Student: The target is UPF0235 protein CUJ86_05540 from Methanofollis: MTVFTDAISGSDDHAVIALDVSAGAKKERFPAGYNEWRKAIVCHVSAPAVGGKANRAIIACVADALGVRTSAVSILSGATSTQKRVEVRGISRDSVAQILKNLLS

The starting nanobody, numbered sequentially along its chain, is: EVQLVESGGGLVKPGGSLRLSCAASGFKIIYAIMAWFRQAPGKEREFVSKIAFLAGTEYADSVKGRFTISRDNAKNSLYLQMNSLRAEDTAVYYCARRKYSGGGLDYIWGQGTLVTVSS

This is the structural model for those sequences.
């Protein structure tokens, strides 16, 4: 099953992940599932989905899940939206897909 | 199917060293967050160490400086080098792969390998 890989783009040296951010969670999690309708991986945050606190939490959760430093993760678009795109530098798109496959399987 | 098979446990004197191995199958170990846990008789299973994709490692305070986690991607194997062993390190050691299930964090566990540190 590789449907979630529709949320992942990039190249040999970076990946971009489409996120569907769910606010108000008791625990922050990534990955927290896959939204087939939006072709985006679900991410849970406790803060409102817009604003700096949520964006920092997303960066931290994504970095931890992928085993990379937070300095390698940034918000590419959607900083004020529940539909965000994050960039992960220094890691290939295919490696990110494999890591997420193991976490989701 | 995912399988984790530990080996390398045994009897060792205090101050000695031991290297545990975990052979993984059904997935590529480089793309997993892998961990070692241990469980002493009558105690809860406790975290020992973990390793992530870019070789990010973490250790429980009780083993820092004495234990080293590593992996060999070509052999698809995880290792725990245990040095300066103490009686309190006696436990069954488990290889684990992190996963998320519907309600949160979970693990796929190996069968365990017994380490006894005794005079």
């Amino acid at each position: 099953m590789t449907v979630f890989t529709d949320a992942i783009s990039g190249s040999d040296d970076h990946a971009v992940i489409a996120l569907d951010v769910s606010a108000g969670a008791k625990k922050e999690r990534f990955p927290a599932g896959y939204n087939e309708w939006r072709k985006a991986i679900v991410c849970h945050v406790s803060a409102p989905a817009v604003g700096g606190k949520a964006n920092r939490a997303i960066i931290a959760c994504v970095a931890d899940a992928l085993g990379v430093r937070t300095s390698a993760v940034s918000i590419l678009s959607g900083a004020t939206s529940t539909q965000k795109r994050v960039e992960v530098r220094g890691i290939s798109r295919d490696s990110v897909a494999q890591i997420l496959k193991n976490l989701l399987s | 199917e995912v399988q984790l098979v530990e080996s390398g446990g045994g009897l060792v004197k205090p101050g000695g060293s031991l290297r545990l191995s975990c052979a993984a199958s059904g997935f590529k170990i480089i793309y997993a967050i892998m961990a070692w846990f241990r469980q002493a008789p009558g105690k809860e299973r406790e975290f020992v160490s973990k390793i992530a994709f870019l070789a990010g490692t973490e250790y429980a305070d009780s083993v820092k400086g004495r234990f080293t986690i590593s992996r060999d991607n070509a052999k698809n194997s995880l290792y725990l080098q245990m040095n300066s062993l103490r009686a309190e390190d006696t436990a069954v050691y488990y290889c684990a792969r992190r996963k998320y299930s519907g309600g949160g964090l979970d693990y796929i566990w190996g069968q365990g390998t017994l380490v006894t540190v005794s005079s």

Tutor: All structures and binding effects here are predictions from modelled interfaces, not measurements.

Student: How does the binder mutation F53V alter the interaction?

Tutor: The predicted interaction is about the same, so the starting design remains our baseline. In CDR2, Phe53 rests against the target's Ile91 and Ile99, while valine reaches only Ile99. New contacts may compensate: the binder's Leu54 meets Ile91, its Ile33 meets target Gly67, and its Arg98 hydrogen-bonds to the backbone of target Asp64.

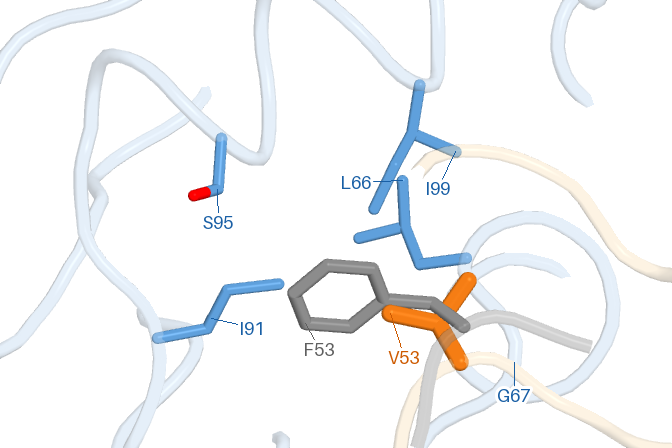
F53V, with the old side chain gray, the new one orange, and target residues including Ile91 and Ile99 blue. The close-ups each come from a single predicted structure, whose polar contacts are dashed; some don't hold up in repeat predictions, and the text doesn't count them.

Student: Does F53I improve or worsen binding?

Tutor: Neither; it is predicted to be neutral, and the baseline stays. Isoleucine leaves target Ile91 and Ile99 and only grazes Gly67. Again the binder's Leu54 picks up Ile91 and its Ile33 picks up Gly67, suggesting that neighbours can cover for the missing ring.

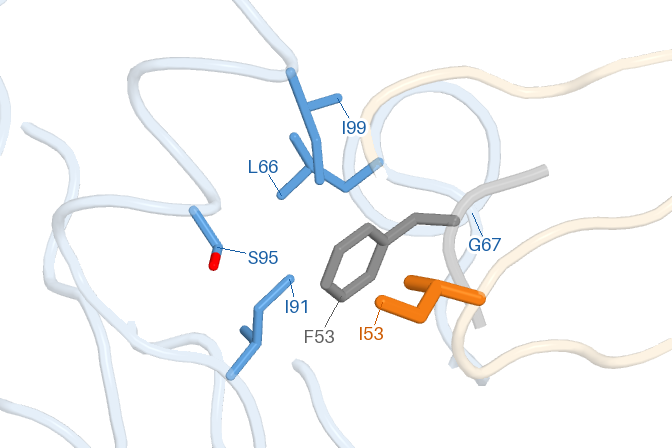
F53I beside target Gly67, Ile91 and Ile99.

Student: Is F53R good or bad news for binding?

Tutor: Bad news: predicted binding suffers greatly. Phenylalanine lies against target Ile91 and Ile99, whereas the arginine design has no reliable placement. This greasy patch probably tolerates smaller hydrophobic groups much better than a charge.

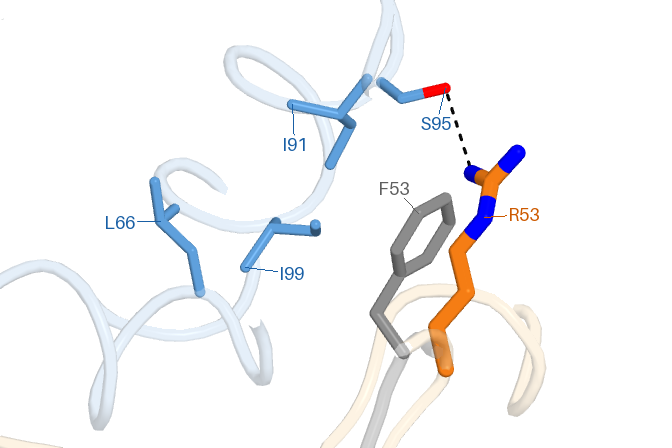
F53R beside target Leu66, Ile91 and Ile99.

Student: Is F27W an upgrade?

Tutor: No, a predicted downgrade. Phe27 in CDR1 only brushes target Asn102, and with tryptophan the complex cannot be modelled confidently. So slight a contact does not explain the loss, though the larger ring might disturb the loop.

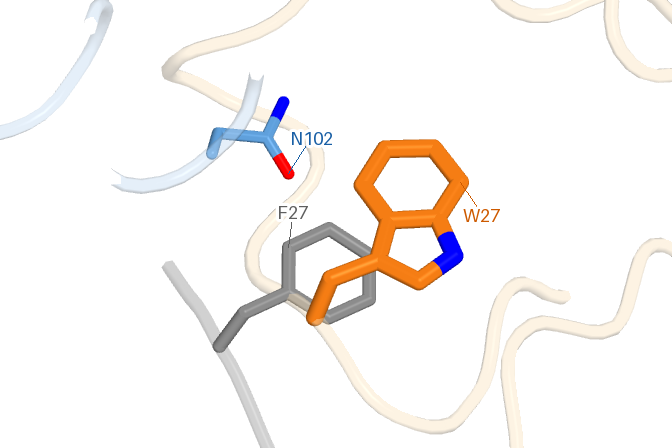
F27W near target Asn102.

Student: How would you characterise the impact of G56P on the bound state?

Tutor: The modelled bound state is stabilised, and this design becomes the baseline. Gly56 in CDR2 has no lasting contact, while proline sits against target Arg69. Proline also restricts the backbone, which may help hold the loop in a binding shape.

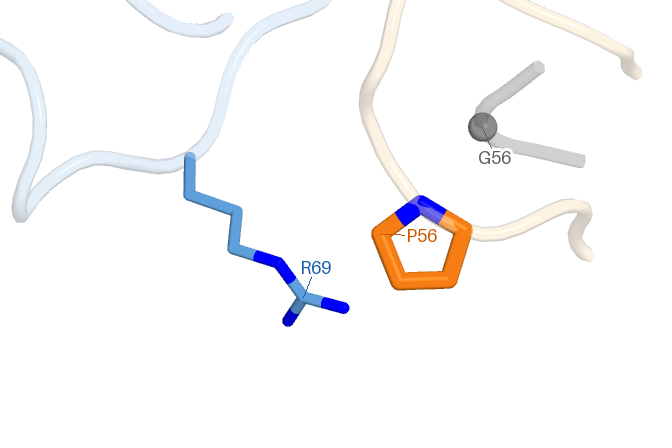
G56P near target Arg69.

Student: With R97L, would the binder hold on more firmly?

Tutor: No, far less firmly, by prediction. Arg97 in CDR3 lies against target Asn102 and hydrogen-bonds to its backbone. Leucine's side chain cannot make that bond, which may be why no convincing complex emerges.

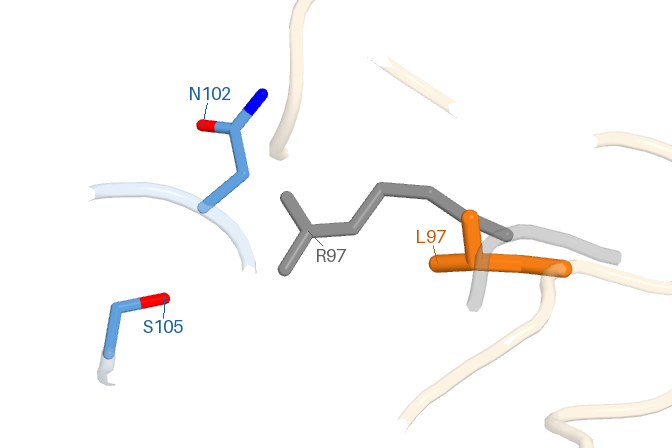
R97L with target Asn102 and Ser105.

Student: What does R98W do to the interaction?

Tutor: The predicted interaction is greatly diminished. Arg98 in CDR3 forms a salt bridge with target Asp64, and the tryptophan design finds no dependable fit. Charge and shape change together here, so the lost bridge need not be the cause; the bulky ring may simply lack room.

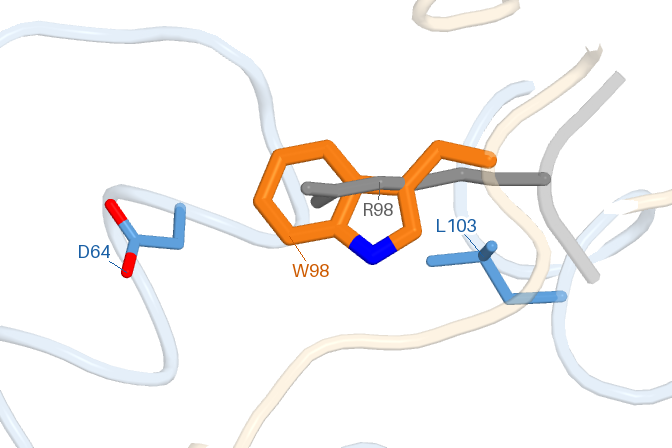
R98W with target Asp64 and Leu103.

Student: Does K50A help or hurt binding?

Tutor: It hurts predicted binding badly. Lys50 in CDR2 also pairs with target Asp64, and with alanine the binder's placement is uncertain. Alanine has neither the charge nor the reach for that pairing, a plausible reason for the loss.

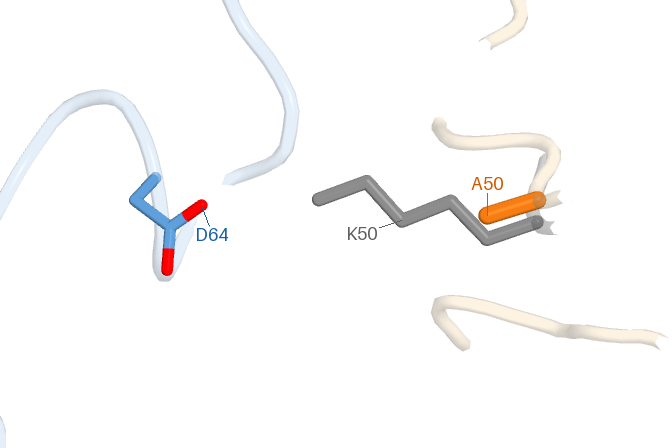
K50A near target Asp64.

Student: What's the news on Y31N?

Tutor: Bad: computed binding falls sharply. Tyr31 in CDR1 lies along Ser95, Gln98 and Ile99 of a target helix, and its backbone hydrogen-bonds to Asn102. Asparagine yields no trustworthy arrangement, probably because it is too small and polar to cover that surface.

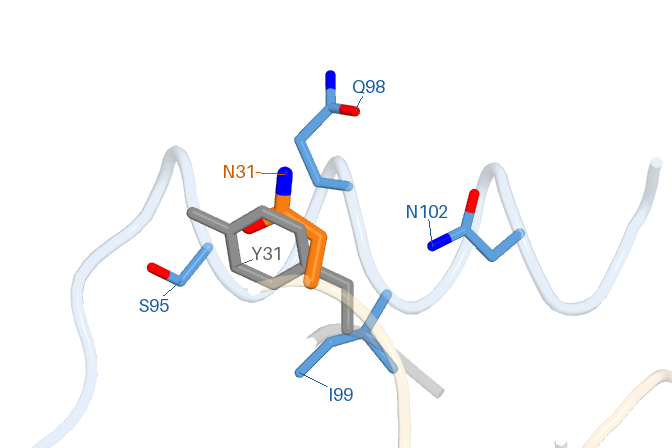
Y31N with target Ser95, Gln98, Ile99 and Asn102.

Student: Is Y31L an upgrade?

Tutor: Yes, a predicted upgrade, and it joins Pro56 in the baseline. Leucine keeps the same helix contacts and the backbone bond to target Asn102, while the binder's Phe53 gains a backbone-to-backbone hydrogen bond with target Gly67. The site seems to want hydrophobic bulk without needing a ring.

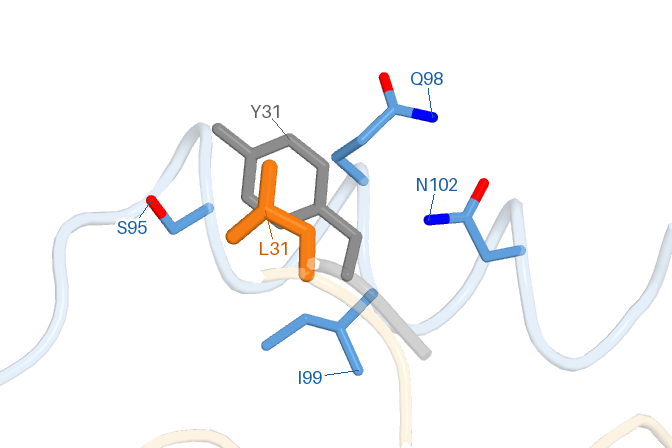
Y31L with target Ser95, Gln98, Ile99 and Asn102.

Student: How does L54D affect the bound state?

Tutor: It is strongly stabilised in the model, so Asp54 enters the baseline. Leu54 in CDR2 leans on target Val68 and shares a backbone hydrogen bond with Gly67. Aspartate keeps that bond and trades the Val68 contact for a hydrogen bond to the backbone of Arg69. A short carboxylate is a good partner for a backbone NH, which likely suits this target loop.

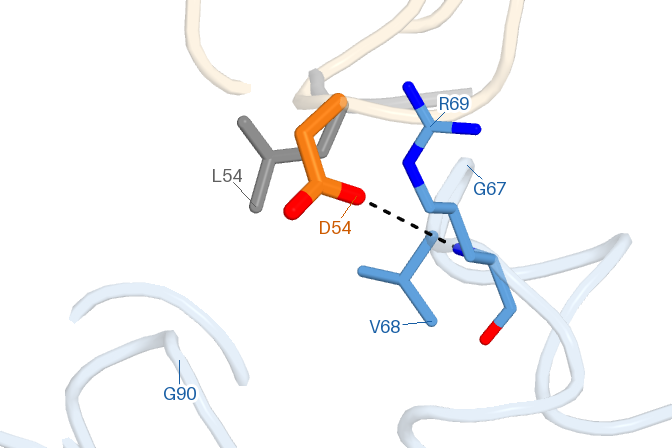
L54D beside target Gly67, Val68 and Arg69.

Student: Would D54F give a firmer hold?

Tutor: No, the expected hold is far weaker. Aspartate bonds to target Gly67 and Arg69, while the phenylalanine design cannot be placed with confidence. Its ring cannot replace the bond to Arg69 and may crowd the loop.

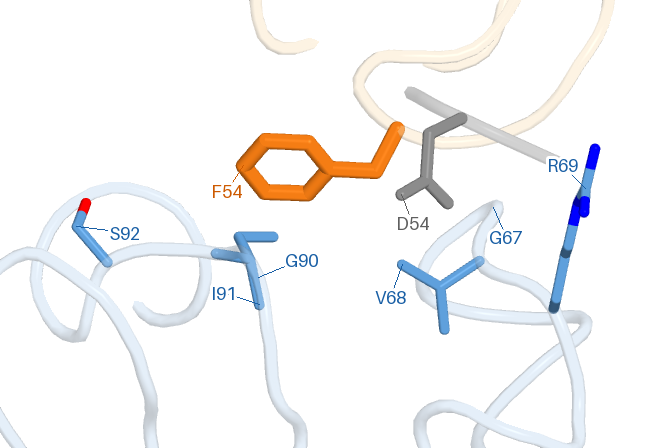
D54F beside target Gly67, Val68, Arg69 and Ile91.

Student: How does L31T alter the interaction?

Tutor: The predicted interaction is diminished. Threonine retains target Gln98, Ile99 and the backbone bond to Asn102, and even adds a hydrogen bond to Asn102, but it loses Ser95. Covering the helix apparently matters more than the extra polar contact.

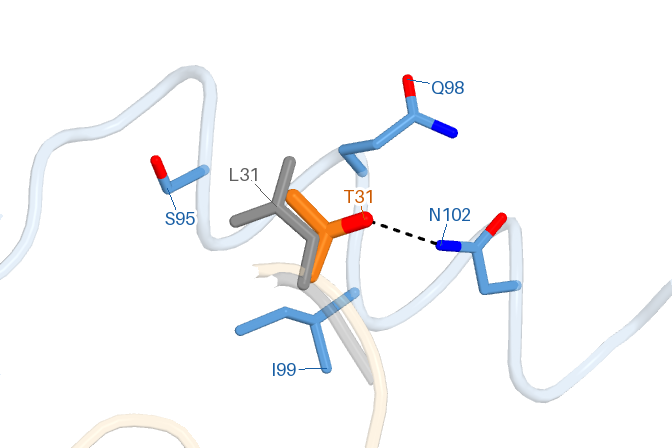
L31T with target Ser95, Gln98, Ile99 and Asn102.

Student: Does K99T improve or worsen binding?

Tutor: It greatly worsens predicted binding. Lys99 in CDR3 only skims target Asn102, Leu103 and Ser105, whereas threonine hydrogen-bonds to the backbones of Leu103 and Ser105. Meanwhile the binder's Arg97, which in this baseline also bonds to the Ser105 backbone, switches to that residue's side chain. The shift might be costly, but the contacts do not clearly explain so large a drop.

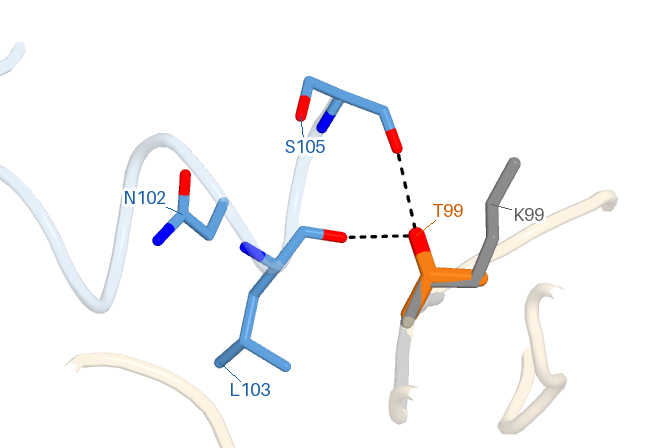
K99T with target Asn102, Leu103 and Ser105.

Student: Is A52G good or bad news?

Tutor: Neutral news, by prediction, so alanine stays. Ala52 in CDR2 nestles against target Gly67, which glycine hardly reaches. The methyl group appears to contribute little.

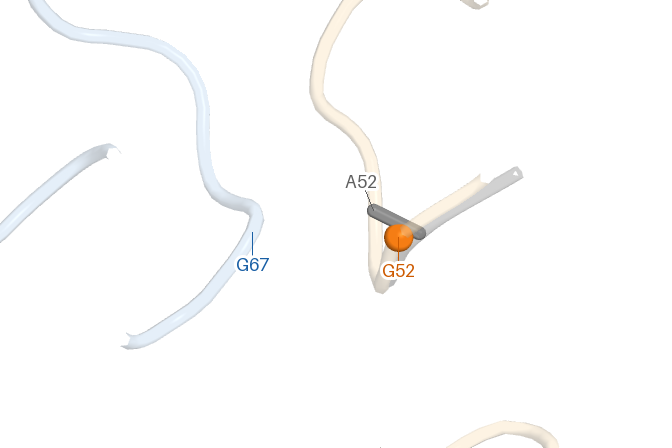
A52G near target Gly67.

Student: Is R97L an upgrade on the current baseline?

Tutor: No, again a steep predicted downgrade. Arg97 lies against target Asn102 and bonds to the backbones of Asn102 and Ser105; leucine makes no stable contact. The binder also loses its Leu31 bond to Asn102, its Ala55 contact with Gly67 and its Arg98 contact with Leu103. Its Ser101 now meets target Cys61 and Ala65, and its Gly103 bonds to target Glu28, suggesting a shift to a poorer arrangement.

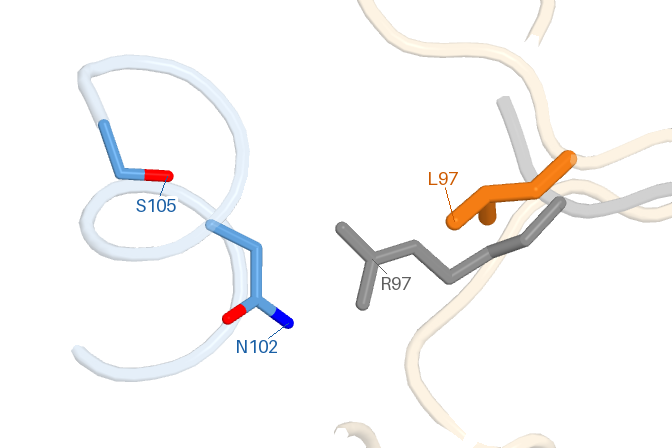
R97L beside target Asn102 and Ser105.

Student: What is the impact of R98H on the bound state?

Tutor: The modelled bound state is essentially unaltered, and the baseline keeps arginine. Histidine gives up the salt bridge to target Asp64 and the packing against Leu103, only brushing Asn102 and Leu103. The bridge therefore looks dispensable here, which fits bulk being tryptophan's problem, although that design has an earlier baseline.

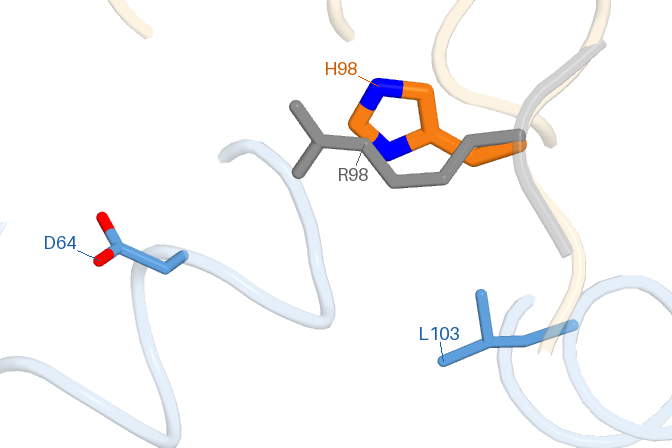
R98H with target Asp64 and Leu103.

Student: Which design ranks best overall?

Tutor: The one carrying Y31L, L54D and G56P. It has a confidently modelled interface and is predicted to bind far better than the start: EVQLVESGGGLVKPGGSLRLSCAASGFKIILAIMAWFRQAPGKEREFVSKIAFDAPTEYADSVKGRFTISRDNAKNSLYLQMNSLRAEDTAVYYCARRKYSGGGLDYIWGQGTLVTVSS

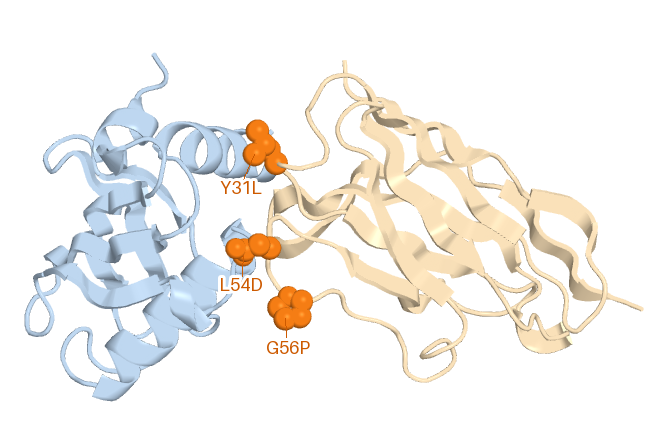
The final complex, with the target pale blue, the binder pale orange, and the side chains changed by Y31L, L54D and G56P as orange spheres.

Student: So what does this target want from a binder?

Tutor: The predictions favor hydrophobic cover for its helix and hydrogen bonds to its backbone. At binder position 31, leucine best suits target Ser95, Gln98 and Ile99. In CDR2, the backbones of residues 53 to 55 bond to target Gly67, with a hydrophobic side chain favored at 53, aspartate at 54 to reach the Arg69 backbone, and proline at 56.

In CDR3, they favor Arg97 for the backbones of target Asn102 and Ser105. The binder's Tyr100 contacts target Arg29, Phe30, Pro31 and Leu103, though no mutation tests it. Its Lys50 and Lys99 are worth keeping, even though neither is a main contact in the final model. Position 52 tolerates glycine, and 98 tolerates histidine.

The predictions argue against arginine at 53, small polar residues at 31, phenylalanine at 54, leucine at 97, and tryptophan at 27 or 98.